The target was a bacterial protein containing a polymerase beta nucleotidyltransferase domain. Its binding site combined several strands, a helix and the neighbouring loops, and the binder was a nanobody of 119 residues.

Target sequence: MASLDKVYKQIEVFARECDAEKVVLFGSRARGDNLPKSDIDIAVAGCRDFGRLSYLIEERLDTLLDVDVVNLDEPLSQQLLDEIARDGVILYEKI

Starting nanobody: QLQLVESGGGLVQPGGSLRLSCEASGSILSILVMAWYRQAPGKQRELVAWILSSGITNYADSVKGRFTISRDNAKNTVYLQMNSLRPEDTAIYYCAALGAEDGRFGWHWGKGTPVTVSS

Structure prediction before any mutation:
Amino acid sequence: MASLDKVYKQIEVFARECDAEKVVLFGSRARGDNLPKSDIDIAVAGCRDFGRLSYLIEERLDTLLDVDVVNLDEPLSQQLLDEIARDGVILYEKI
Amino acid sequence: QLQLVESGGGLVQPGGSLRLSCEASGSILSILVMAWYRQAPGKQRELVAWILSSGITNYADSVKGRFTISRDNAKNTVYLQMNSLRPEDTAIYYCAALGAEDGRFGWHWGKGTPVTVSS
């Protein structure tokens, strides 16, 4: 697959529309060791309207890949934070 | 470079209290989490408490109800109020931040502040 850049750009647009503070890509696609059909794993911080953002990502993205969206404003595990620390990349950050 | 400087450690009797401070300074980076970890002699470093940029807090079971993490954004400072201290709380306490530099996250660590709880 030549590019998910268009999909990531859509996520940035949705995040901005929903006033999210940060969106982080993690998991195999952030590491670059994903399979072609691997899920897209993202974590979202500071999103007032997380339900709407999650809906847009799940229903309106221009992709057939599954996107797993984690809300960082809910109780988290140490394992998730370590995963982000190991391979997380910022996709979007509100200025 | 992000720098984290802890203070407030020392010697205290069982049942006593201490307040640790961690001041963050240096390069601008996107901080997601500020945390306190501790490491007792011969043991692995363990989480004590953390606070997200959103204000959500989390605690290890062993310190719930006794320790409180808080943040003062105006001072770029995170605190750990430690009450009802026990000898098993003896450890080096480390401030940590999960932050991104050049778009990639990583843990950043302070040098630690020792806490000793003994009679």
């Amino acid at each position: 697959m030549a590019s998910l850049d268009k999909v990531y750009k859509q996520i940035e647009v949705f995040a901005r529309e929903c006033d999210a503070e940060k969106v982080v890509l993690f998991g195999s696609r952030a590491r670059g060791d994903n399979l072609p059909k691997s899920d897209i794993d993202i974590a979202v911080a500071g999103c007032r309207d997380f339900g709407r953002l999650s809906y847009l990502i799940e229903e309106r993205l221009d992709t057939l890949l599954d996107v797993d969206v984690v809300n960082l404003d809910e109780p988290l595990s140490q394992q998730l934070l370590d995963e982000i620390a190991r391979d997380g990349v910022i996709l979007y950050e509100k200025i | 470079q992000l720098q984290l400087v802890e203070s407030g450690g020392g010697l205290v009797q069982p049942g006593g209290s201490l307040r640790l401070s961690c001041e963050a300074s240096g390069s601008i980076l996107s901080i997601l989490v500020m945390a306190w970890y501790r490491q007792a002699p011969g043991k692995q470093r363990e989480l004590v408490a953390w606070i997200l940029s959103s204000g959500i807090t989390n605690y290890a079971d062993s310190v719930k109800g006794r320790f409180t993490i808080s943040r003062d954004n105006a001072k770029n400072t995170v605190y750990l109020q430690m009450n009802s201290l026990r000898p098993e709380d003896t450890a080096i306490y480390y401030c940590a931040a999960l932050g991104a530099e050049d778009g990639r996250f990583g843990w950043h660590w302070g040098k630690g502040t020792p806490v000793t709880v003994s009679s």

All structures and changes in binding described here were computed predictions, not measurements. Residues are numbered sequentially along each chain, without an antibody numbering scheme.

At the start, the binder's CDR3 loop made backbone hydrogen bonds from Gly103 to target Ile90 and from Phe105 to target Gly88. CDR2 lay along target Leu72 to Leu76, and CDR1 reached target Glu93. Each candidate was built on the best design so far, called the reference.

The substitutions L29R, L52T and F105Y boosted predicted binding, and this candidate became the reference. Where binder Leu29 had made no lasting contact, arginine hydrogen-bonded to the backbone of target Lys94 and, through its own backbone, to Lys22. Tyrosine kept the phenylalanine's contacts and added target Val89. These gains may have outweighed threonine's weaker contact with target Leu72 and a lost hydrogen bond to Glu93.

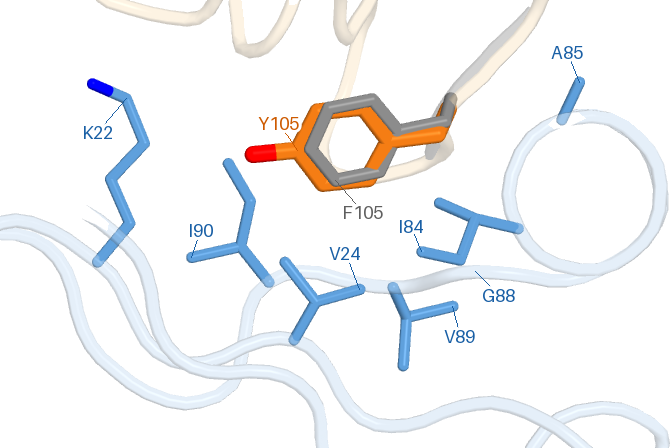
F105Y, with the old side chain gray, the new one orange, and target residues including Val24, Ile84 and Val89 blue. In every panel, a dashed line is a polar contact in that particular model; a bond that most other predictions lack is treated as absent in the text.

With W50M, S54Y and R104F on the binder, modelled binding went down. Methionine kept tryptophan's contact with target Leu81 but lost Leu76. Tyrosine reached target Glu21, Ala45 and Gly46, while phenylalanine rested on Val89 as arginine had. The new contacts apparently did not repay the losses, which included the bond from binder Arg29 to target Lys94.

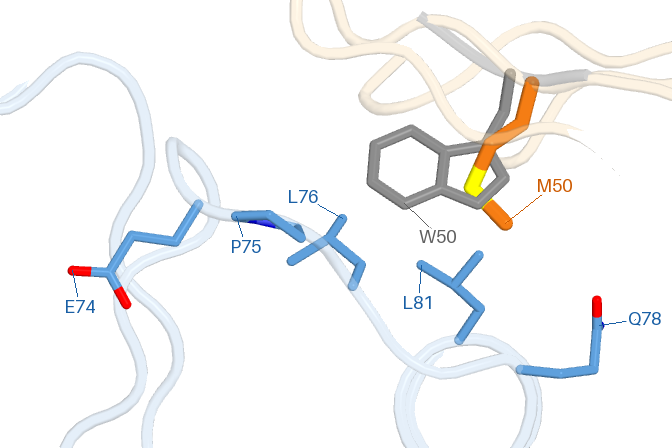
W50M beside target Leu76, Gln78 and Leu81.

Consider I28T, R29S and E101V: predicted affinity was neither clearly raised nor lowered, and the reference stood. Serine preserved the backbone bond to target Lys22 and bonded to Glu93 in place of Lys94, plausibly an even exchange. Binder positions 28 and 101 stayed out of steady contact.

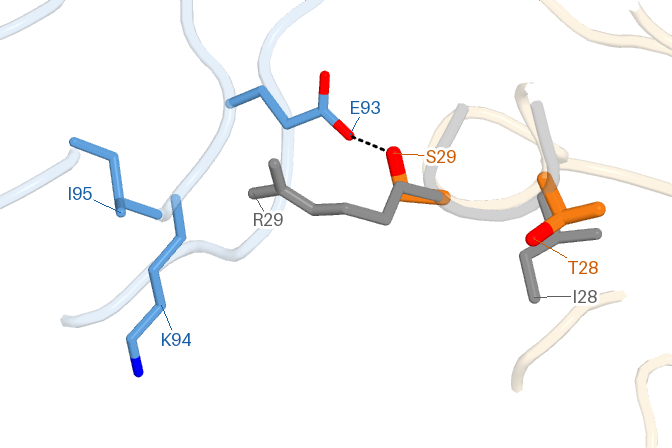
R29S and I28T near target Glu93, Lys94 and Ile95.

The candidate with I28T, S53G and Y105I was a winner for predicted binding and became the reference. Isoleucine kept all of tyrosine's partners, suggesting that this hydrophobic patch did not require a ring, and the other two positions had no stable contact. Elsewhere, binder Trp50 and Asn58 gained hydrogen bonds to the backbone of target Leu76, while binder Leu32 and Leu98 lost some packing. No single substitution could be credited.

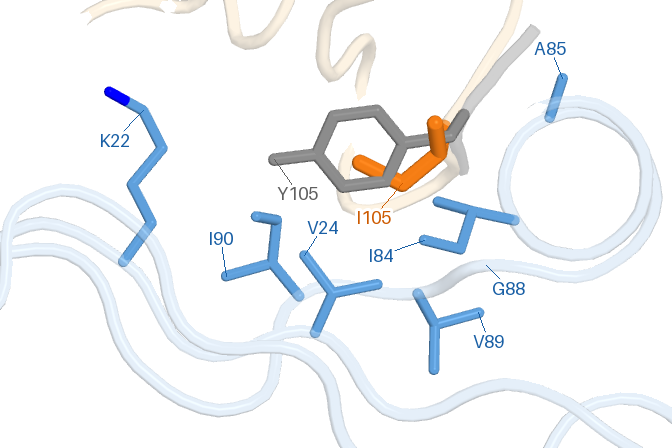
Y105I among target Val24, Ile84, Val89 and Ile90.

The effect of R29D, I105F and G106P was to reduce expected binding. Aspartate lost the bonds to target Lys22 and Lys94, and phenylalanine lost Ile84, Val89 and the backbone bond to Gly88. Since phenylalanine had made that bond in the starting design, the rigid proline beside it may have distorted the binder's loop.

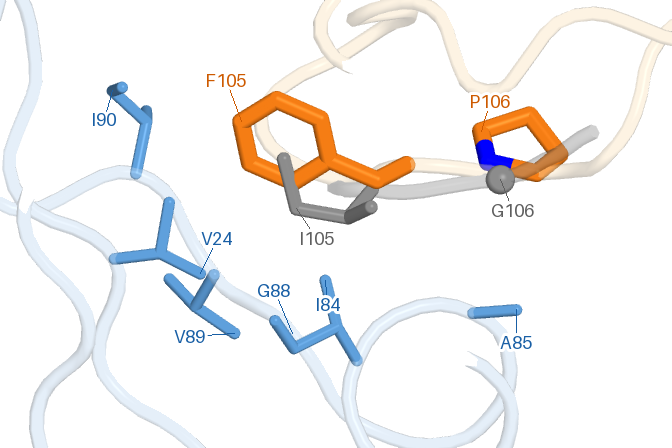
I105F and G106P beside target Ile84, Ala85 and Gly88.

With R29Y, I56M and N58Y, computed binding fell far below the reference. Binder Tyr29 only grazed target Glu93, methionine lost isoleucine's contact with target Asp73, and binder Tyr58 gave up asparagine's bond to target Leu76. The bulky rings may have fitted poorly where polar groups had been paired with the target's backbone.

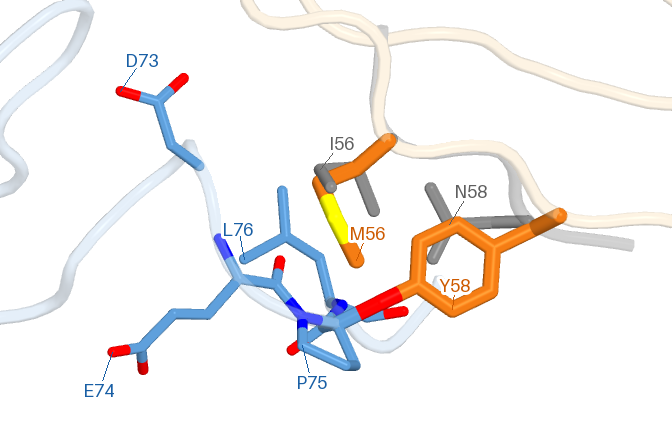
I56M and N58Y along target Asp73 to Leu76.

Next came R29G, L32M and W50Y, which lowered predicted affinity greatly. Glycine lost the bonds to target Lys22 and Lys94 and the packing against Ile95. Yet methionine added target Ala45, and tyrosine bonded to the backbones of Glu74 and Leu76. A looser CDR1 was a possible cause, but the contacts did not explain so large a fall.

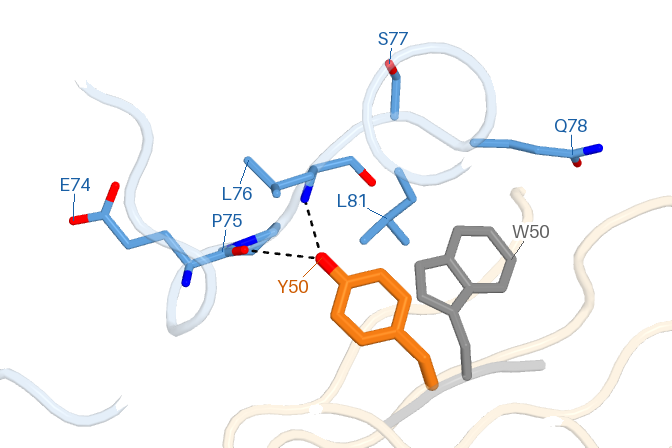
W50Y beside target Glu74, Pro75, Leu76 and Leu81.

R29Q, S30E and S54R were together about neutral for modelled binding and were not kept. Glutamine retained only the backbone bond to target Lys22, and glutamate brought a like charge close to target Glu93. Binder Arg54 exchanged serine's hydrogen bond to target Asp73 for packing against Gly46 as well as Asp73, where its positive charge may have offered some compensation.

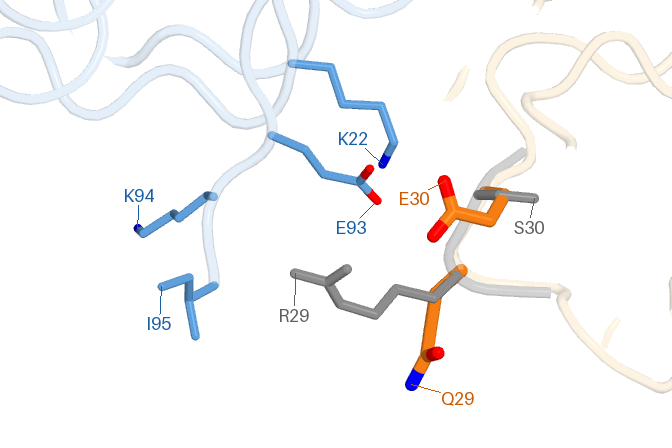
R29Q and S30E near target Lys22 and Glu93.

What S54P, N58D and G103Q did was weaken predicted binding. Proline, having no hydroxyl, lost the hydrogen bond to target Asp73. Aspartate, lacking asparagine's amide donor, lost the bond to target Leu76. Binder Gln103 kept the backbone pairing with target Ile90 and added packing there, which seemingly could not offset the changes in CDR2.

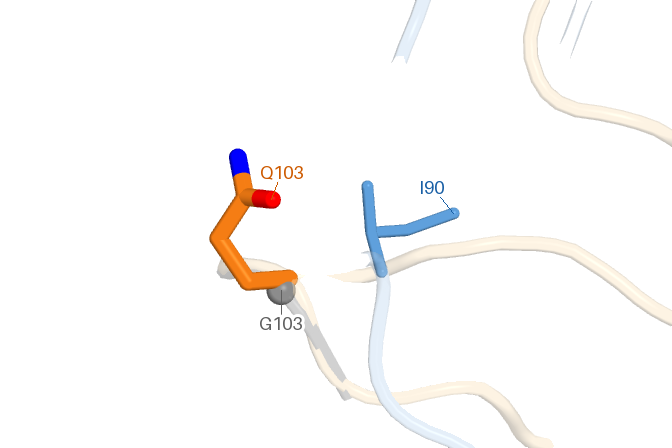
G103Q beside target Ile90.

With R29S, T52L and D102G in place, expected binding was down. Serine held target Lys22 but released Lys94 and Ile95, and binder position 102 remained out of contact. Leucine settled against target Leu76, while binder Trp50 and Ser54 lost their hydrogen bonds, perhaps because the larger side chain shifted CDR2.

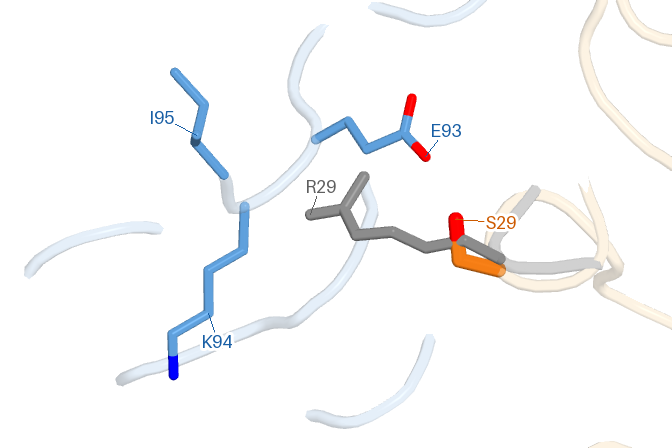
R29S near target Glu93, Lys94 and Ile95.

Consider L32S, I56L and N58M: relative to the reference, computed affinity was much lower. Serine gave up leucine's packing against target Lys22 and Val24. Binder Leu56 kept target Pro75 but lost Asp73 and Glu74, and methionine only brushed Pro75 and Leu76. The result suggested that CDR1 and CDR2 had both lost their fit.

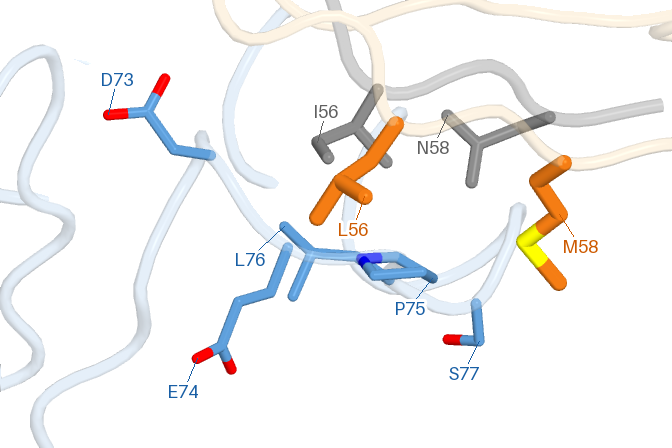
I56L and N58M along target Asp73 to Ser77.

The combination of V33L, N58D and G106T was a heavy loser for predicted binding. Leucine made less contact with target Leu81 than valine had, aspartate again failed to bond to Leu76, and threonine, like glycine, only skimmed Ala85. Binder Trp50 lost its bond to target Leu76 and binder Ile105 lost target Val89, so the disturbance appeared to spread across the site.

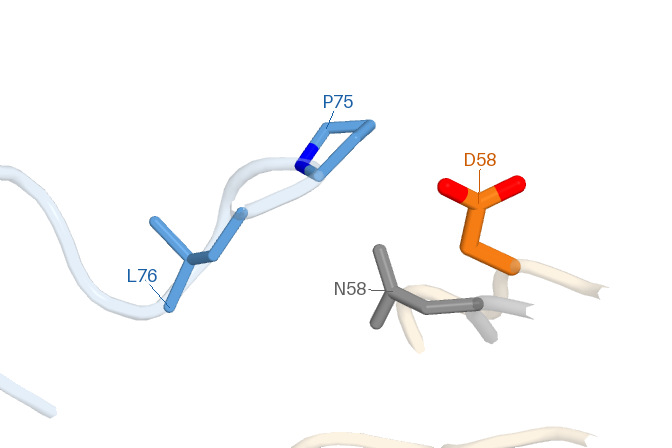
N58D beside target Pro75 and Leu76.

I31V, N58G and I105Y strengthened modelled binding, and all were carried into a new reference. Valine, like isoleucine, scarcely met target Lys22, and tyrosine kept the existing partners of position 105. Glycine abandoned target Leu76, as did binder Trp50, so the hydrogen bonds there were evidently dispensable. Binder Leu32 regained target Leu72 and binder Leu98 regained target Ile84, hydrophobic packing that may have accounted for the improvement.

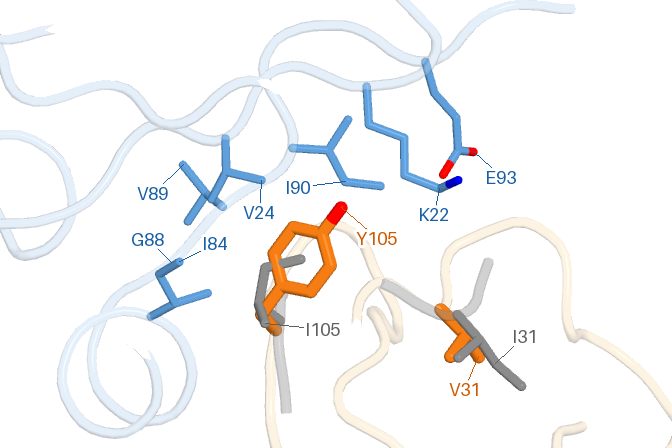
I105Y and I31V with target Lys22, Val24, Ile84 and Ile90.

With I56L, L98W and R104I, predicted binding dropped steeply. In the reference, these positions had covered target Asp73 to Pro75, Ile84 and Ala85, and Val89, respectively. The candidate could not be placed reliably on the target, so its contacts were unknown. Crowding of the helix by tryptophan was one conjecture.

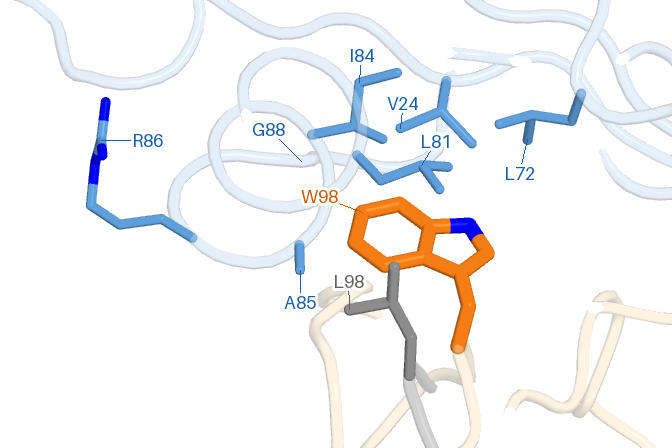
L98W near target Leu81, Ile84 and Ala85.

In the case of V33I, Y105L and W107Y, expected affinity was lowered. Isoleucine improved the contact with target Leu81, and tyrosine lay against Ala85 as tryptophan had. Binder Leu105, however, lost target Val89 and Ile90 while keeping the backbone bond to Gly88. Binder Leu32 and Leu98 also lost packing, which pointed to poorer coverage of the hydrophobic patch.

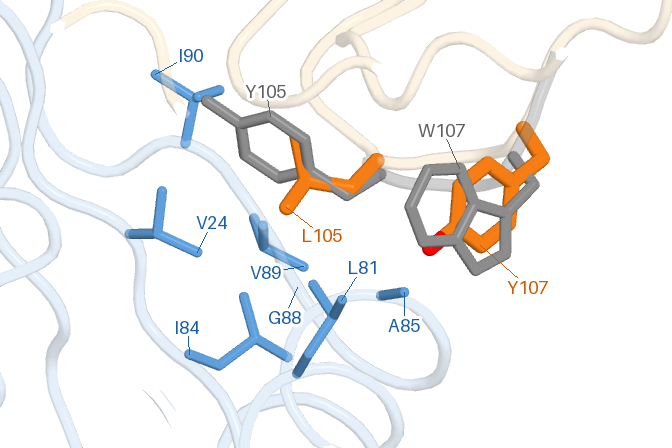
Y105L and W107Y with target Ala85, Val89 and Ile90.

R29S, V31I and E101V made a losing combination for predicted binding. Serine kept the backbone bond to target Lys22 and hydrogen-bonded to Glu93, against which arginine had rested. Binder positions 31 and 101 still made little or no contact. R29S and E101V had earlier appeared in a neutral candidate, and the contacts did not explain the difference.

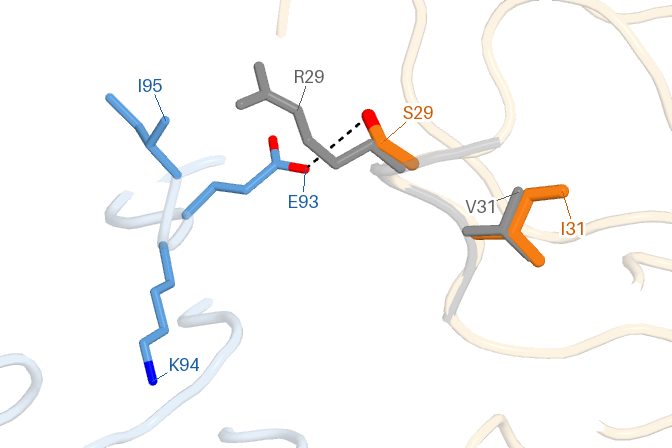
R29S and V31I near target Glu93, Lys94 and Ile95.

The effect of L32W, L98V and Y105R was to cut computed binding sharply, leaving no trustworthy arrangement of the complex. The replaced side chains had together covered target Val24, Leu72, Ile84 and their neighbours. Enlarging one, shortening another and charging the third probably spoiled that nonpolar fit, though their effects could not be separated.

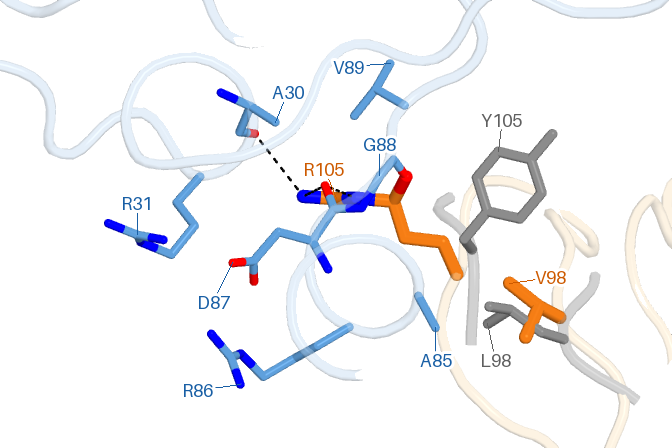
Y105R and L98V near target Ala85, Asp87, Gly88 and Val89.

The best design overall was the reference established by I31V, N58G and I105Y. It differed from the start by I28T, L29R, I31V, L52T, S53G, N58G and F105Y, and it was predicted to bind far better, with a confidently modelled interface.

Final nanobody: QLQLVESGGGLVQPGGSLRLSCEASGSTRSVLVMAWYRQAPGKQRELVAWITGSGITGYADSVKGRFTISRDNAKNTVYLQMNSLRPEDTAIYYCAALGAEDGRYGWHWGKGTPVTVSS

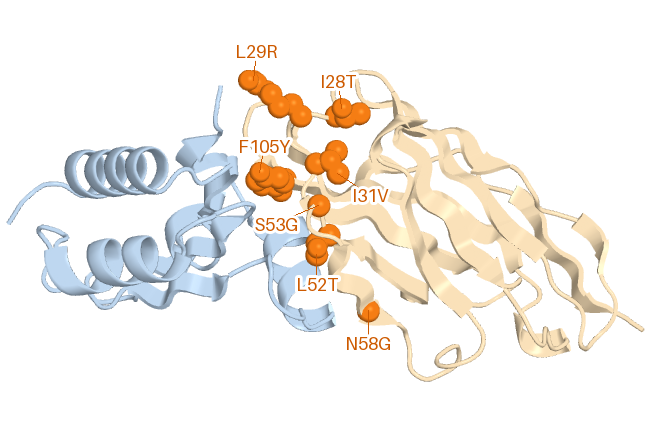
The final complex, with the target pale blue, the binder pale orange and side chains that differ from the start as orange spheres.

The predictions favored a binder that paired its backbone with target Gly88 and Ile90 and covered the adjoining hydrophobic surface. At binder position 105 this meant tyrosine or isoleucine, which could span target Val24, Ile84, Val89 and Ile90. Leucine suited binder positions 32 and 98, facing target Val24 and Leu72 and target Ile84 and Ala85, with binder Trp107 also on the helix. In CDR2, the favored side chains were Trp50 against target Leu81, the small Thr52, the hydrogen-bonding Ser54 at target Asp73, and the branched Ile56 along target Asp73 to Pro75.

At binder position 29 the predictions favored arginine, although serine and glutamine kept the backbone bond to target Lys22 and were sometimes tolerated. Binder position 58 needed no contact and accepted glycine. Because substitutions always came in groups, the choices to avoid remained inferences: aspartate, glycine or tyrosine at 29, bulky or acidic residues at 58, proline at 54 or 106, and marked changes of size or charge at 32, 98 and 105.